Our target was a metallopeptidase family protein from Clostridia.

Target sequence: MDAFPSINEILEILNEIAEEIPGEFFRRLNKGIILLPDYKLHKNSKDPNKLYVMGEYSSDITGRQIRIYYGSLKKVYHDMPLEILKVKLKDVLLHEFTHHLESLAGENNLEIKDATALAKYMENDF

Starting antibody Fv, with heavy (H:) and light (L:) chains each numbered sequentially: VH: QVQLVQSGAEMKKPGASVKVSCKASGYTSTKDTFHWVRQAPGQGLEWMGWISPSNGETNYAQKFQDWVTMTRDTSINTAYMELRLRSDDTAVYYCARSPPPLRGLLIDDWGQGTLVTVSS VL: DIQMTQSPSFLSASVGDRVTITCRASQGIEKFLAWYQQKPGKAPKLLIYAAEVLHRGVPSRFGGSGSGTEFTLTISSLQPEDFATYYCQQSLEVSLTFGPGTKVEIK

Backbone model:
């Protein structure tokens, strides 16, 4: 009965996933991706049906960042087999990259081709 | 087990420029961010800026904005910091990296440092 | 910019003592805080990130805690090799800032 992977083990899995993502998708992600130890509740979360934020995209005057919440992952994916967990972690990370690319497209930096390419990558990944 | 090896110590006069190199070996990623941090003798750490290895984007601390240029050569896994020197720029200059992209602004691996001495 | 302060600036302790170092940020930084150890003539070494997570290979006698504006580094049983200056660093904002350092000496 093994516990949920440690924060450093989750970090390594997320690093492996991030290395598969094309380098151009990291454009202007100057604050990178960070794995935080806490859980975070969604603002609309209500007891007893708590809603956990597993990832979020942040953009402010100092830059752009993807945040992943280890505590939330643990709450939501407790006891999940490792192979399934890796798939879920990739989904969480790519969801936040979608927000990143949508934010860049709002600045008129992306063509429709780039948005389509991301959508196809997400469908055919792995 | 990334190793960052920096170029050797330099002695310069005010008004000259210095270009410090930082070669990465071992694990490397096109998504790593390289930082430059300096430390004047007997003083604390001062962040100078960073460069993204994937596209060359830079962010400089305001103090250094018109004085420093950070570059890289991905073909040899080497980052460079070039600084126009003033008399108070004597320091050890460190390169460091934020390895893999999931560390955000975290500085993990450090080079050995390069002493730059500025004397009239 | 986010200013970081540390206390004490200097402390003297015996081998085996519990040592506590405090770091304060000028504004809330959540858990975006790292701790570094630097020995004389050496590059800094990452000890703790995200306020509380031990970096790989760091001895378990080191621990971190805190959130928001106040953070602590604790050494539960000081060893001779722990003589160093310890720096905190905020990682919330791009203009990264370090605390001024806390020098730890053996009594």
């Amino acid at each position: 009965m093994d516990a949920f992977p440690s924060i450093n083990e989750i970090l390594e899995i997320l690093n492996e996933i991030a290395e598969e993502i094309p380098g151009e998708f990291f454009r202007r992600l100057n604050k990178g991706i960070i794995l935080l130890p806490d859980y975070k509740l969604h603002k609309n979360s209500k007891d007893p049906n708590k809603l956990y934020v597993m990832g979020e995209y942040s953009s402010d005057i100092t830059g752009r960042q993807i945040r992943i919440y280890y505590g939330s992952l643990k709450k939501v994916y407790h006891d999940m087999p490792l192979e399934i967990l890796k798939v879920k972690l990739k989904d969480v990370l790519l969801h936040e990259f979608t927000h990143h690319l949508e934010s860049l497209a709002g600045e008129n930096n992306l063509e429709i081709k780039d948005a389509t390419a991301l959508a196809k990558y997400m469908e055919n990944d792995f | 087990q990334v190793q960052l090896v920096q170029s050797g110590a330099e002695m310069k006069k005010p008004g000259a420029s210095v270009k410090v190199s930082c070669k990465a070996s071992g694990y490397t990623s096109t998504k790593d961010t390289f930082h430059w941090v300096r430390q004047a003798p007997g003083q604390g750490l001062e962040w100078m800026g960073w460069i993204s290895p994937s596209n060359g984007e830079t962010n400089y601390a305001q103090k250094f904005q018109d004085w420093v240029t950070m570059t890289r050569d991905t073909s040899i896994n080497t980052a460079y910091m070039e600084l126009r020197l003033r008399s108070d720029d004597t320091a050890v200059y460190y390169c460091a990296r934020s390895p893999p992209p999931l560390r955000g602004l975290l500085i993990d691996d450090w080079g050995q440092g390069t002493l730059v001495t500025v004397s009239s | 910019d986010i200013q970081m302060t540390q206390s004490p600036s200097f402390l003297s302790a015996s081998v085996g003592d519990r040592v506590t170092i405090t770091c304060r940020a000028s504004q809330g930084i959540e858990k975006f805080l790292a701790w570094y150890q630097q020995k004389p003539g050496k590059a800094p070494k990452l000890l703790i990130y995200a306020a509380e997570v031990l970096h790989r290979g760091v001895p378990s006698r080191f621990g971190g805690s805190g959130s928001g504006t106040e953070f602590t580094l604790t050494i539960s049983s000081l060893q001779p090799e722990d003589f160093a200056t310890y720096y905190c660093q905020q990682s919330l904002e791009v203009s990264l800032t370090f605390g001024p350092g806390t020098k730890v000496e053996i009594k």

Every structure and binding outcome here came from prediction, and none from measurement.

## Variant 1: H:Leu102Phe and L:Val53Thr

We began with two mutations, H:Leu102Phe in CDR-H3 and L:Val53Thr in CDR-L2. The leucine had rested against the target's Leu11 (target residues carry no prefix), and the valine against Ile7 and Pro37.

Predicted binding was weaker, so the starting design remained our baseline. The phenylalanine still reached Leu11, while the threonine kept Ile7 but lost Pro37. A hydroxyl may have suited that nonpolar patch poorly, although the bulkier ring could also have been responsible.

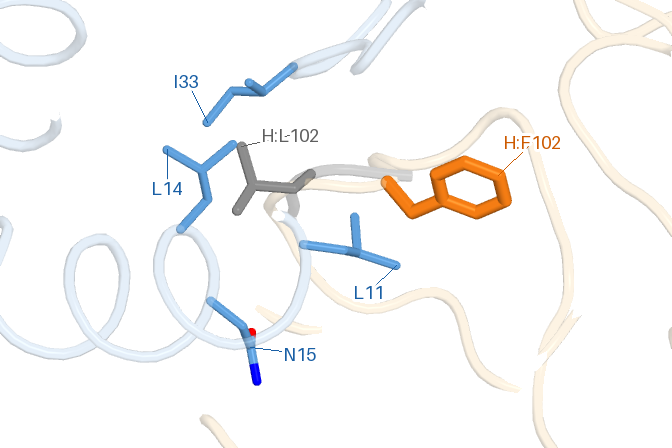
H:Leu102Phe is shown with the old side chain in gray, the new one in orange, and target residues Leu11, Leu14, Asn15 and Ile33 in blue. Throughout, dashed lines are the polar contacts of just the one model drawn; only those that persist from model to model count as bonds in the text.

## Variant 2: H:Arg103His

Next came H:Arg103His in CDR-H3, where the arginine had formed a backbone-to-backbone hydrogen bond with Ile33.

The modelled interaction was about as strong as before, and the baseline stood. Histidine kept that bond, and H:Pro101 gained contact with Ala18. A main-chain bond can survive a change of side chain, which probably explained the tolerance.

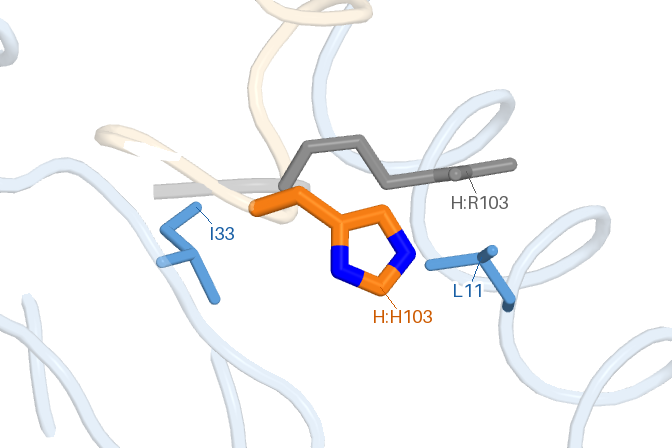
H:Arg103His is shown beside the target's Leu11 and Ile33.

## Variant 3: H:Leu105Ser

Further along CDR-H3, H:Leu105Ser replaced a leucine that had leaned on the target's Lys31.

The modelled interface improved, and this variant became the baseline. The serine itself only grazed Ile34, but H:Pro100 now met Ala18 and Phe26, and H:Pro101 gained a main-chain hydrogen bond with Ile34. L:Leu92 lost its backbone bond to the target's Lys31. The smaller residue may have let the rest of the loop settle more closely.

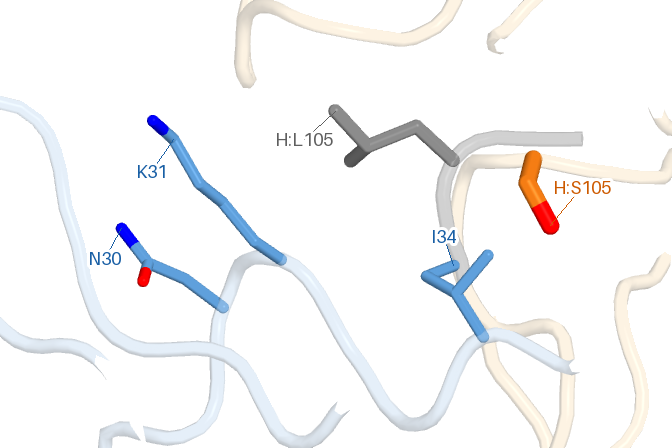
H:Leu105Ser appears with target residues Asn30, Lys31 and Ile34.

## Variant 4: L:Val53His and L:Val94Ser

Here L:Val53His was paired with L:Val94Ser in CDR-L3. The first valine had touched Ile7 and Pro37, the second the target's Asn30 and Lys31.

The pair was predicted to destabilize the complex severely and was dropped. The antibody could no longer be placed reliably, leaving no new contacts to inspect. Losing nonpolar contact was a plausible cause, but the two mutations could not be separated.

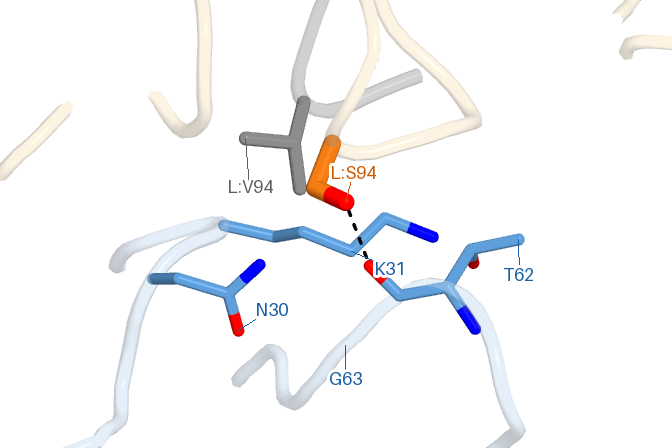
L:Val94Ser is drawn with the target's Asn30, Lys31, Thr62 and Gly63.

## Variant 5: H:Lys31Arg

In CDR-H1, H:Lys31Arg changed a lysine that had hydrogen-bonded to the backbones of Glu19 and Ile21 while lying along Glu19, Pro22, Gly23 and Phe26.

Predicted binding hardly moved, so the lysine stayed. Arginine covered the same residues and kept the bond to Ile21, though not the one to Glu19. Either long, positive side chain apparently fitted this stretch.

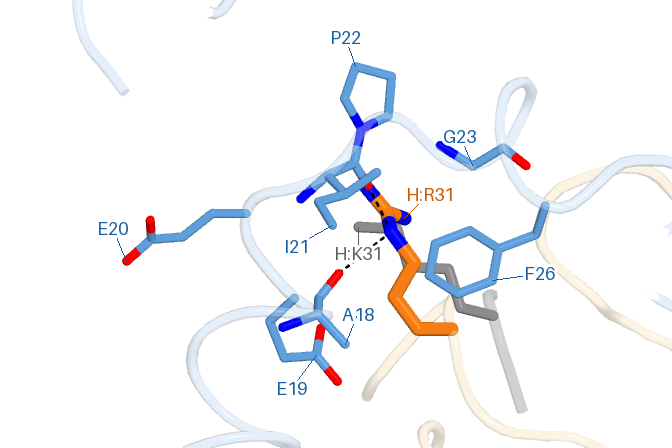
H:Lys31Arg is shown alongside target residues Ala18 through Gly23 and Phe26.

## Variant 6: H:Glu57Gly and L:Tyr49Ser

This variant combined H:Glu57Gly in CDR-H2 with L:Tyr49Ser in the framework. The glutamate had hydrogen-bonded to the backbone of Arg28, and the tyrosine to Asn8.

It was far inferior by the score, and neither mutation was kept. No trustworthy binding arrangement emerged. Removing hydrogen-bonding side chains from both chains at once may have cost too much, and glycine could also have loosened its loop.

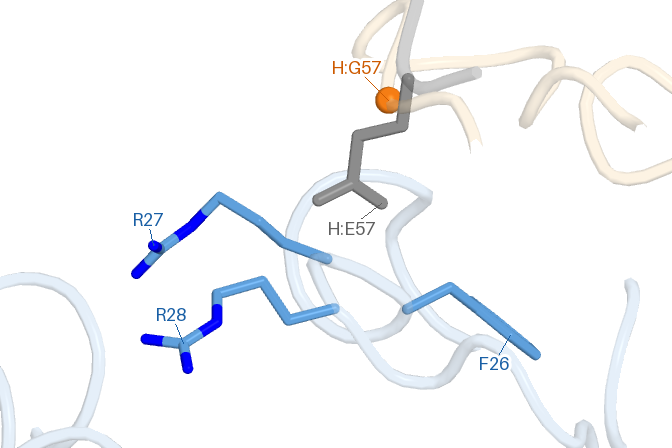
H:Glu57Gly appears near the target's Phe26, Arg27 and Arg28.

## Variant 7: L:Val53Gln

L:Val53Gln brought us back to the valine beside Ile7 and Pro37, this time with no accompanying mutation.

The modelled interaction got much weaker, and the baseline held. Without a dependable placement, the glutamine's contacts were unknown. Still, this variant isolated the position, and it suggested that the patch favored a compact, nonpolar side chain. The earlier pairs containing threonine and histidine were consistent with that reading.

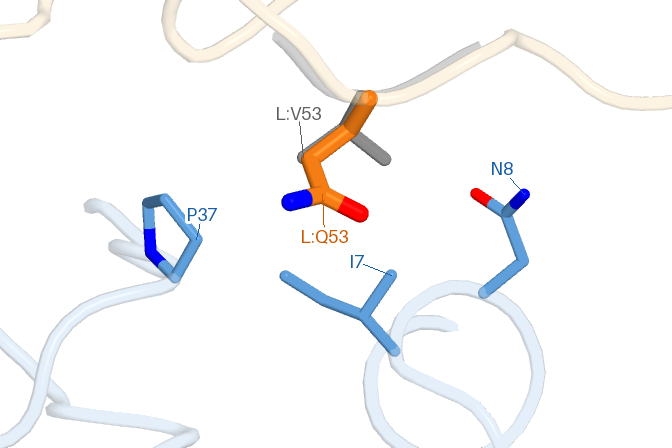
L:Val53Gln is overlaid on the baseline's pose, with target residues Ile7, Asn8 and Pro37.

## Variant 8: L:Leu54Phe

One residue along, L:Leu54Phe replaced a leucine whose backbone had hydrogen-bonded to Asn8.

The modelled interface deteriorated, so leucine was retained. The Asn8 bond survived, and L:Leu92 regained its bond to the target's Lys31. However, H:Leu102 lost Leu35, and H:Arg103 lost both its contact with Gly32 and its bond to the Leu29 backbone. The ring may have acted indirectly, shifting how the antibody sat.

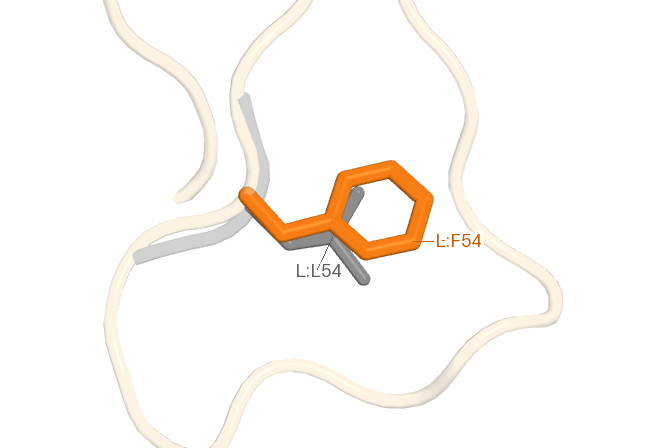
L:Leu54Phe is shown with no target residue close enough to draw.

## Variant 9: H:Pro99Tyr

Back in CDR-H3, H:Pro99Tyr exchanged a proline that had rested on Asn15.

By the score, this variant was level with the baseline, and it was not adopted. Tyrosine also touched Asn15, while H:Pro100 lost Ala18 and Phe26. The larger side chain found no new partner, which may be why it brought no benefit.

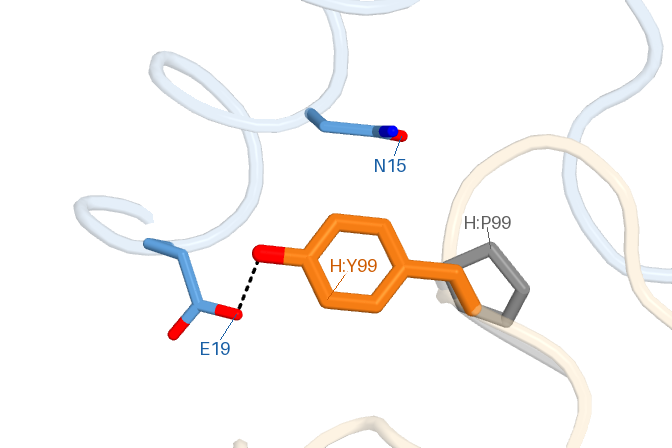
H:Pro99Tyr is drawn beside the target's Asn15 and Glu19.

## Variant 10: L:Leu54Tyr

L:Leu54Tyr revisited the CDR-L2 leucine that had held Asn8 through its main chain.

Predicted binding came out weaker, and the mutation was discarded. The backbone bond persisted, but H:Pro100 parted from Phe26, and L:Ala50 from Pro37. Both aromatic replacements had now cost contacts elsewhere, suggesting that a large ring here disturbed the surrounding fit.

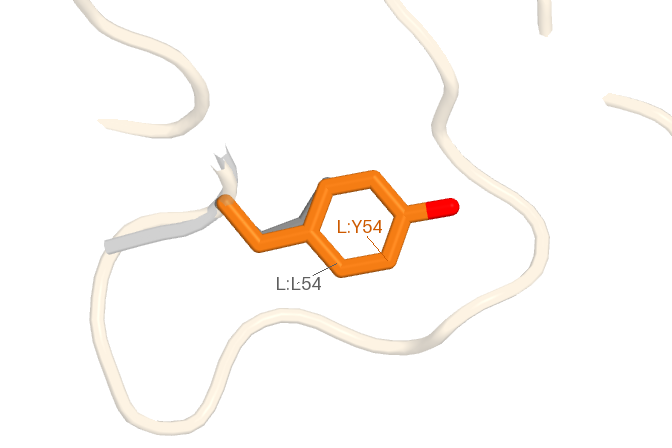
L:Leu54Tyr appears alone, with no target residue near enough to include.

## Variant 11: H:Pro101Val

In the middle of CDR-H3 came H:Pro101Val. The proline had nestled against Leu14, Asn15 and Ile33, with main-chain hydrogen bonds to Ile33 and Ile34.

This mutation was predicted to stabilize the complex, giving us a new baseline. Valine kept the proline's side-chain neighbors, added Leu11, and traded the old backbone bonds for one to Asn15. H:Pro100 gained Asn15 and lost Phe26. The branched side chain probably filled this hydrophobic spot better, and the backbone NH, which proline lacks, may also have helped.

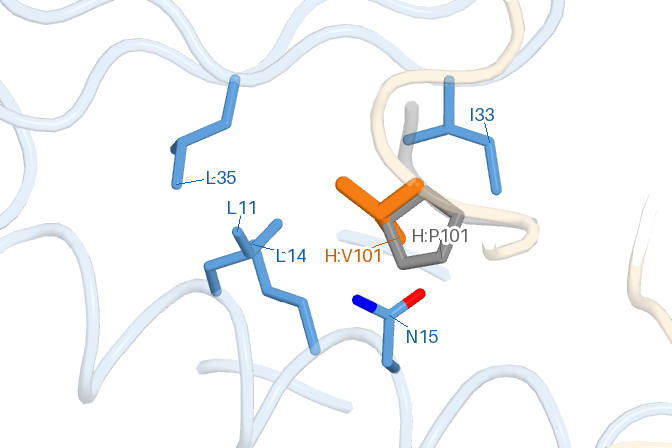
H:Pro101Val is shown among target residues Leu11, Leu14, Asn15, Ile33 and Leu35.

## Variant 12: H:Ser29Ala

H:Ser29Ala changed a CDR-H1 serine that had hydrogen-bonded to Glu19.

The modelled interaction was essentially unchanged, and the serine stayed. Alanine only brushed Glu19, but H:Lys31 gained a backbone bond to that glutamate and contact with Pro22, while H:Trp50 lost Asn30. The serine's bond seemed dispensable, perhaps because a neighbor could compensate.

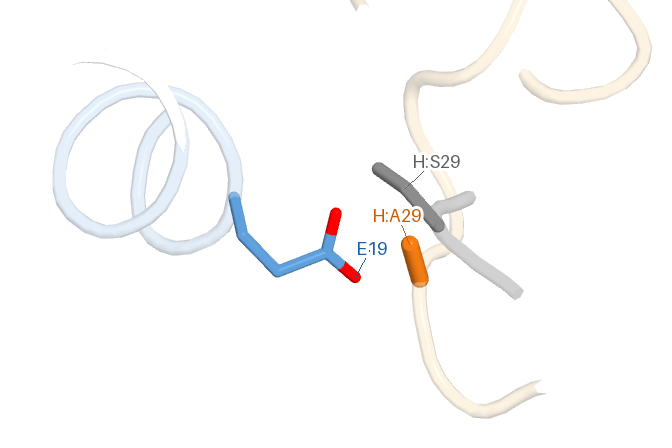
H:Ser29Ala is drawn next to the target's Glu19.

## Variant 13: H:Arg103His and L:Phe32Leu

H:Arg103His returned, now with L:Phe32Leu in CDR-L1. In this baseline, the arginine had hydrogen-bonded to the Leu29 backbone, and the phenylalanine had lain across Ile34, Leu36, Gln65 and Arg67.

Predicted binding was stronger, and both mutations entered the baseline. Histidine settled against Gly32, while leucine only skimmed Ile34, Leu36 and Arg67. L:Leu92 recovered its backbone bond to the target's Lys31, and H:Pro99 lost Asn15. Smaller side chains may have eased crowding. Histidine alone had been neutral, but in an earlier background, so neither mutation could take the credit.

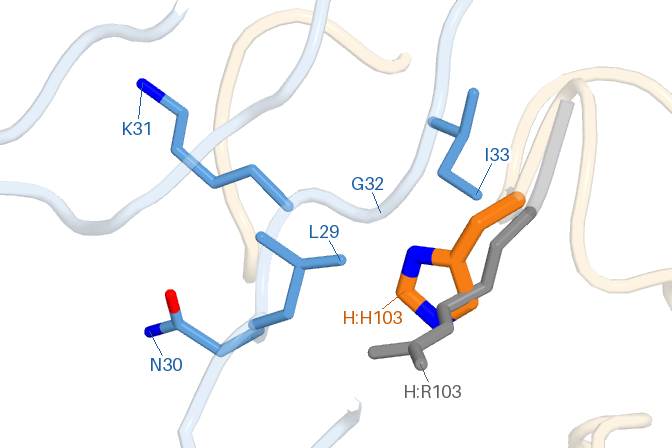
H:Arg103His appears with target residues Leu29 through Ile33.

## Variant 14: L:Tyr49Gln

L:Tyr49Gln altered the framework tyrosine, which by now had its side chain against Asn8 and Leu11 as well as a hydrogen bond to Asn8.

The variant was inferior by the score and was set aside. Glutamine made no lasting contact with the target. CDR-H3 also changed partners: H:Leu102 lost its packing against Leu11, Ile34 and Leu35 but gained a main-chain bond with Leu35, while H:His103 touched Ile7 and hydrogen-bonded to Asn8. The tyrosine ring probably supplied reach and a flat surface that glutamine could not match.

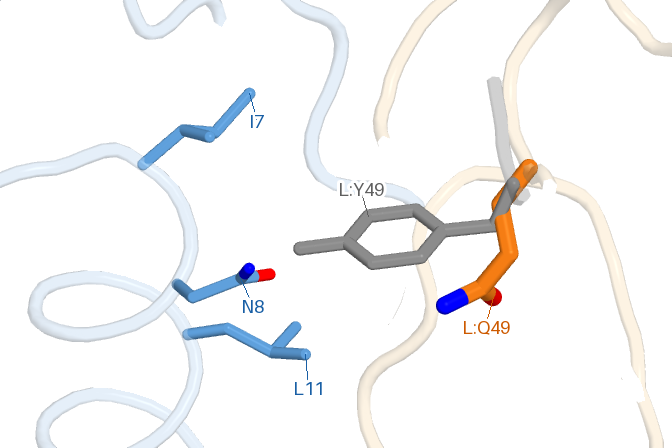
L:Tyr49Gln is shown with the target's Ile7, Asn8 and Leu11.

## Variant 15: H:Ser29Ile and L:Lys31His

H:Ser29Ile came together with L:Lys31His in CDR-L1. The serine had hydrogen-bonded to Glu19, and the lysine had lain against Asp38 in a salt bridge.

The modelled interaction got weaker, leaving the baseline in place. Isoleucine found no consistent partner, although H:Thr30 picked up a bond to Glu19, and histidine scarcely reached Asp38. Being shorter and mostly neutral, histidine is a poor substitute in a salt bridge. That was a plausible cause, since alanine had been tolerated in place of H:Ser29, but the bulk of isoleucine could also have mattered.

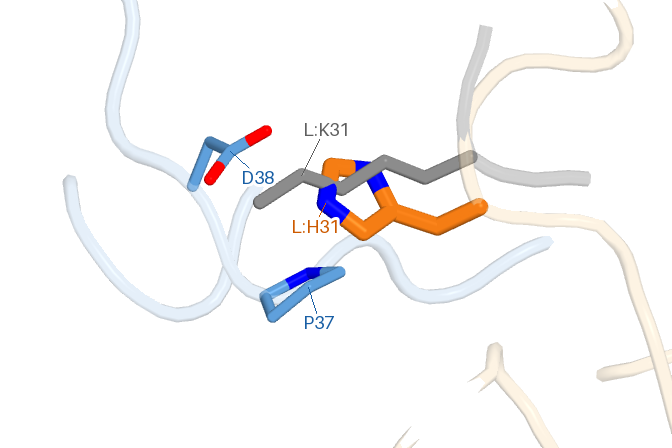
L:Lys31His is drawn beside target residues Pro37 and Asp38.

## Variant 16: H:His103Arg and L:Glu30Asn

This variant joined the reversion H:His103Arg to L:Glu30Asn in CDR-L1. The histidine had touched Gly32, and the glutamate had formed a salt bridge with Arg67.

The modelled interface deteriorated, and neither mutation was carried forward. Arginine made only glancing contact with the target's Leu29, Lys31, Gly32 and Ile33, as did asparagine with Leu36. The salt bridge and the L:Leu92 backbone bond both disappeared, although H:Thr30 gained hydrogen bonding to Glu19 and H:Lys31 reached Gly23. The lost charge pair, the longer arginine, or both could have been responsible.

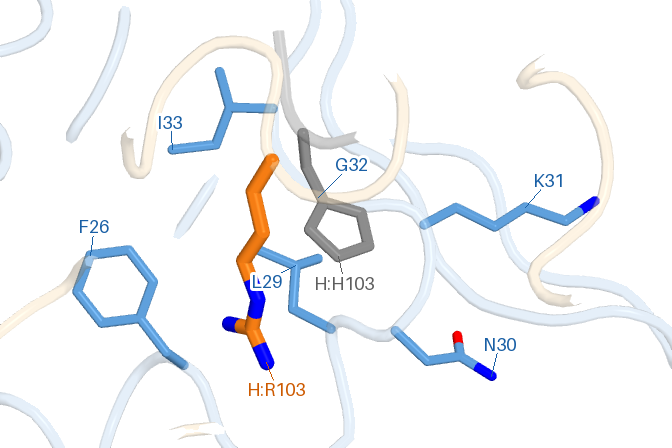
H:His103Arg appears with the target's Phe26 and Leu29 through Ile33.

## What the predictions favored

The best design overall was variant 13, carrying H:Pro101Val, H:Arg103His, H:Leu105Ser and L:Phe32Leu. Its predicted binding was far stronger than that of the starting design, and its interface was modelled with confidence.

Final sequence: VH: QVQLVQSGAEMKKPGASVKVSCKASGYTSTKDTFHWVRQAPGQGLEWMGWISPSNGETNYAQKFQDWVTMTRDTSINTAYMELRLRSDDTAVYYCARSPPVLHGSLIDDWGQGTLVTVSS VL: DIQMTQSPSFLSASVGDRVTITCRASQGIEKLLAWYQQKPGKAPKLLIYAAEVLHRGVPSRFGGSGSGTEFTLTISSLQPEDFATYYCQQSLEVSLTFGPGTKVEIK

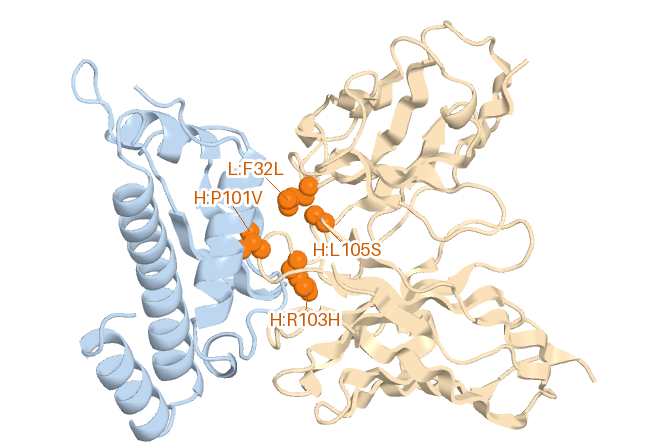
The whole final complex is shown with the target in pale blue, the binder in pale orange, and the side chains that differ from the start as orange spheres.

So what did this target want? At the center, the predictions favored branched, nonpolar side chains at H:Val101 and H:Leu102, between the helix bearing Leu11 and Leu14 and the strand from Ile33 to Leu35. They preferred a small serine to leucine at H:105, and favored H:His103 and L:Leu32 as a pair. Beside Ile7, Asn8 and Leu11, they called for the compact, hydrophobic L:Val53 and the aromatic, hydrogen-bonding L:Tyr49.

Around the edge, the best model matched charges: L:Glu30 with Arg67, L:Lys31 with Asp38, and L:Arg56 with Glu12. The first two were changed only in double mutants, and the last was never tested. There was some freedom elsewhere, with alanine tolerated at H:29, arginine at H:31 and tyrosine at H:99.

The predictions argued against polar replacements for L:Val53, aromatic rings at L:54, removing the ring of L:Tyr49 and, more tentatively, giving up the CDR-L1 salt bridges.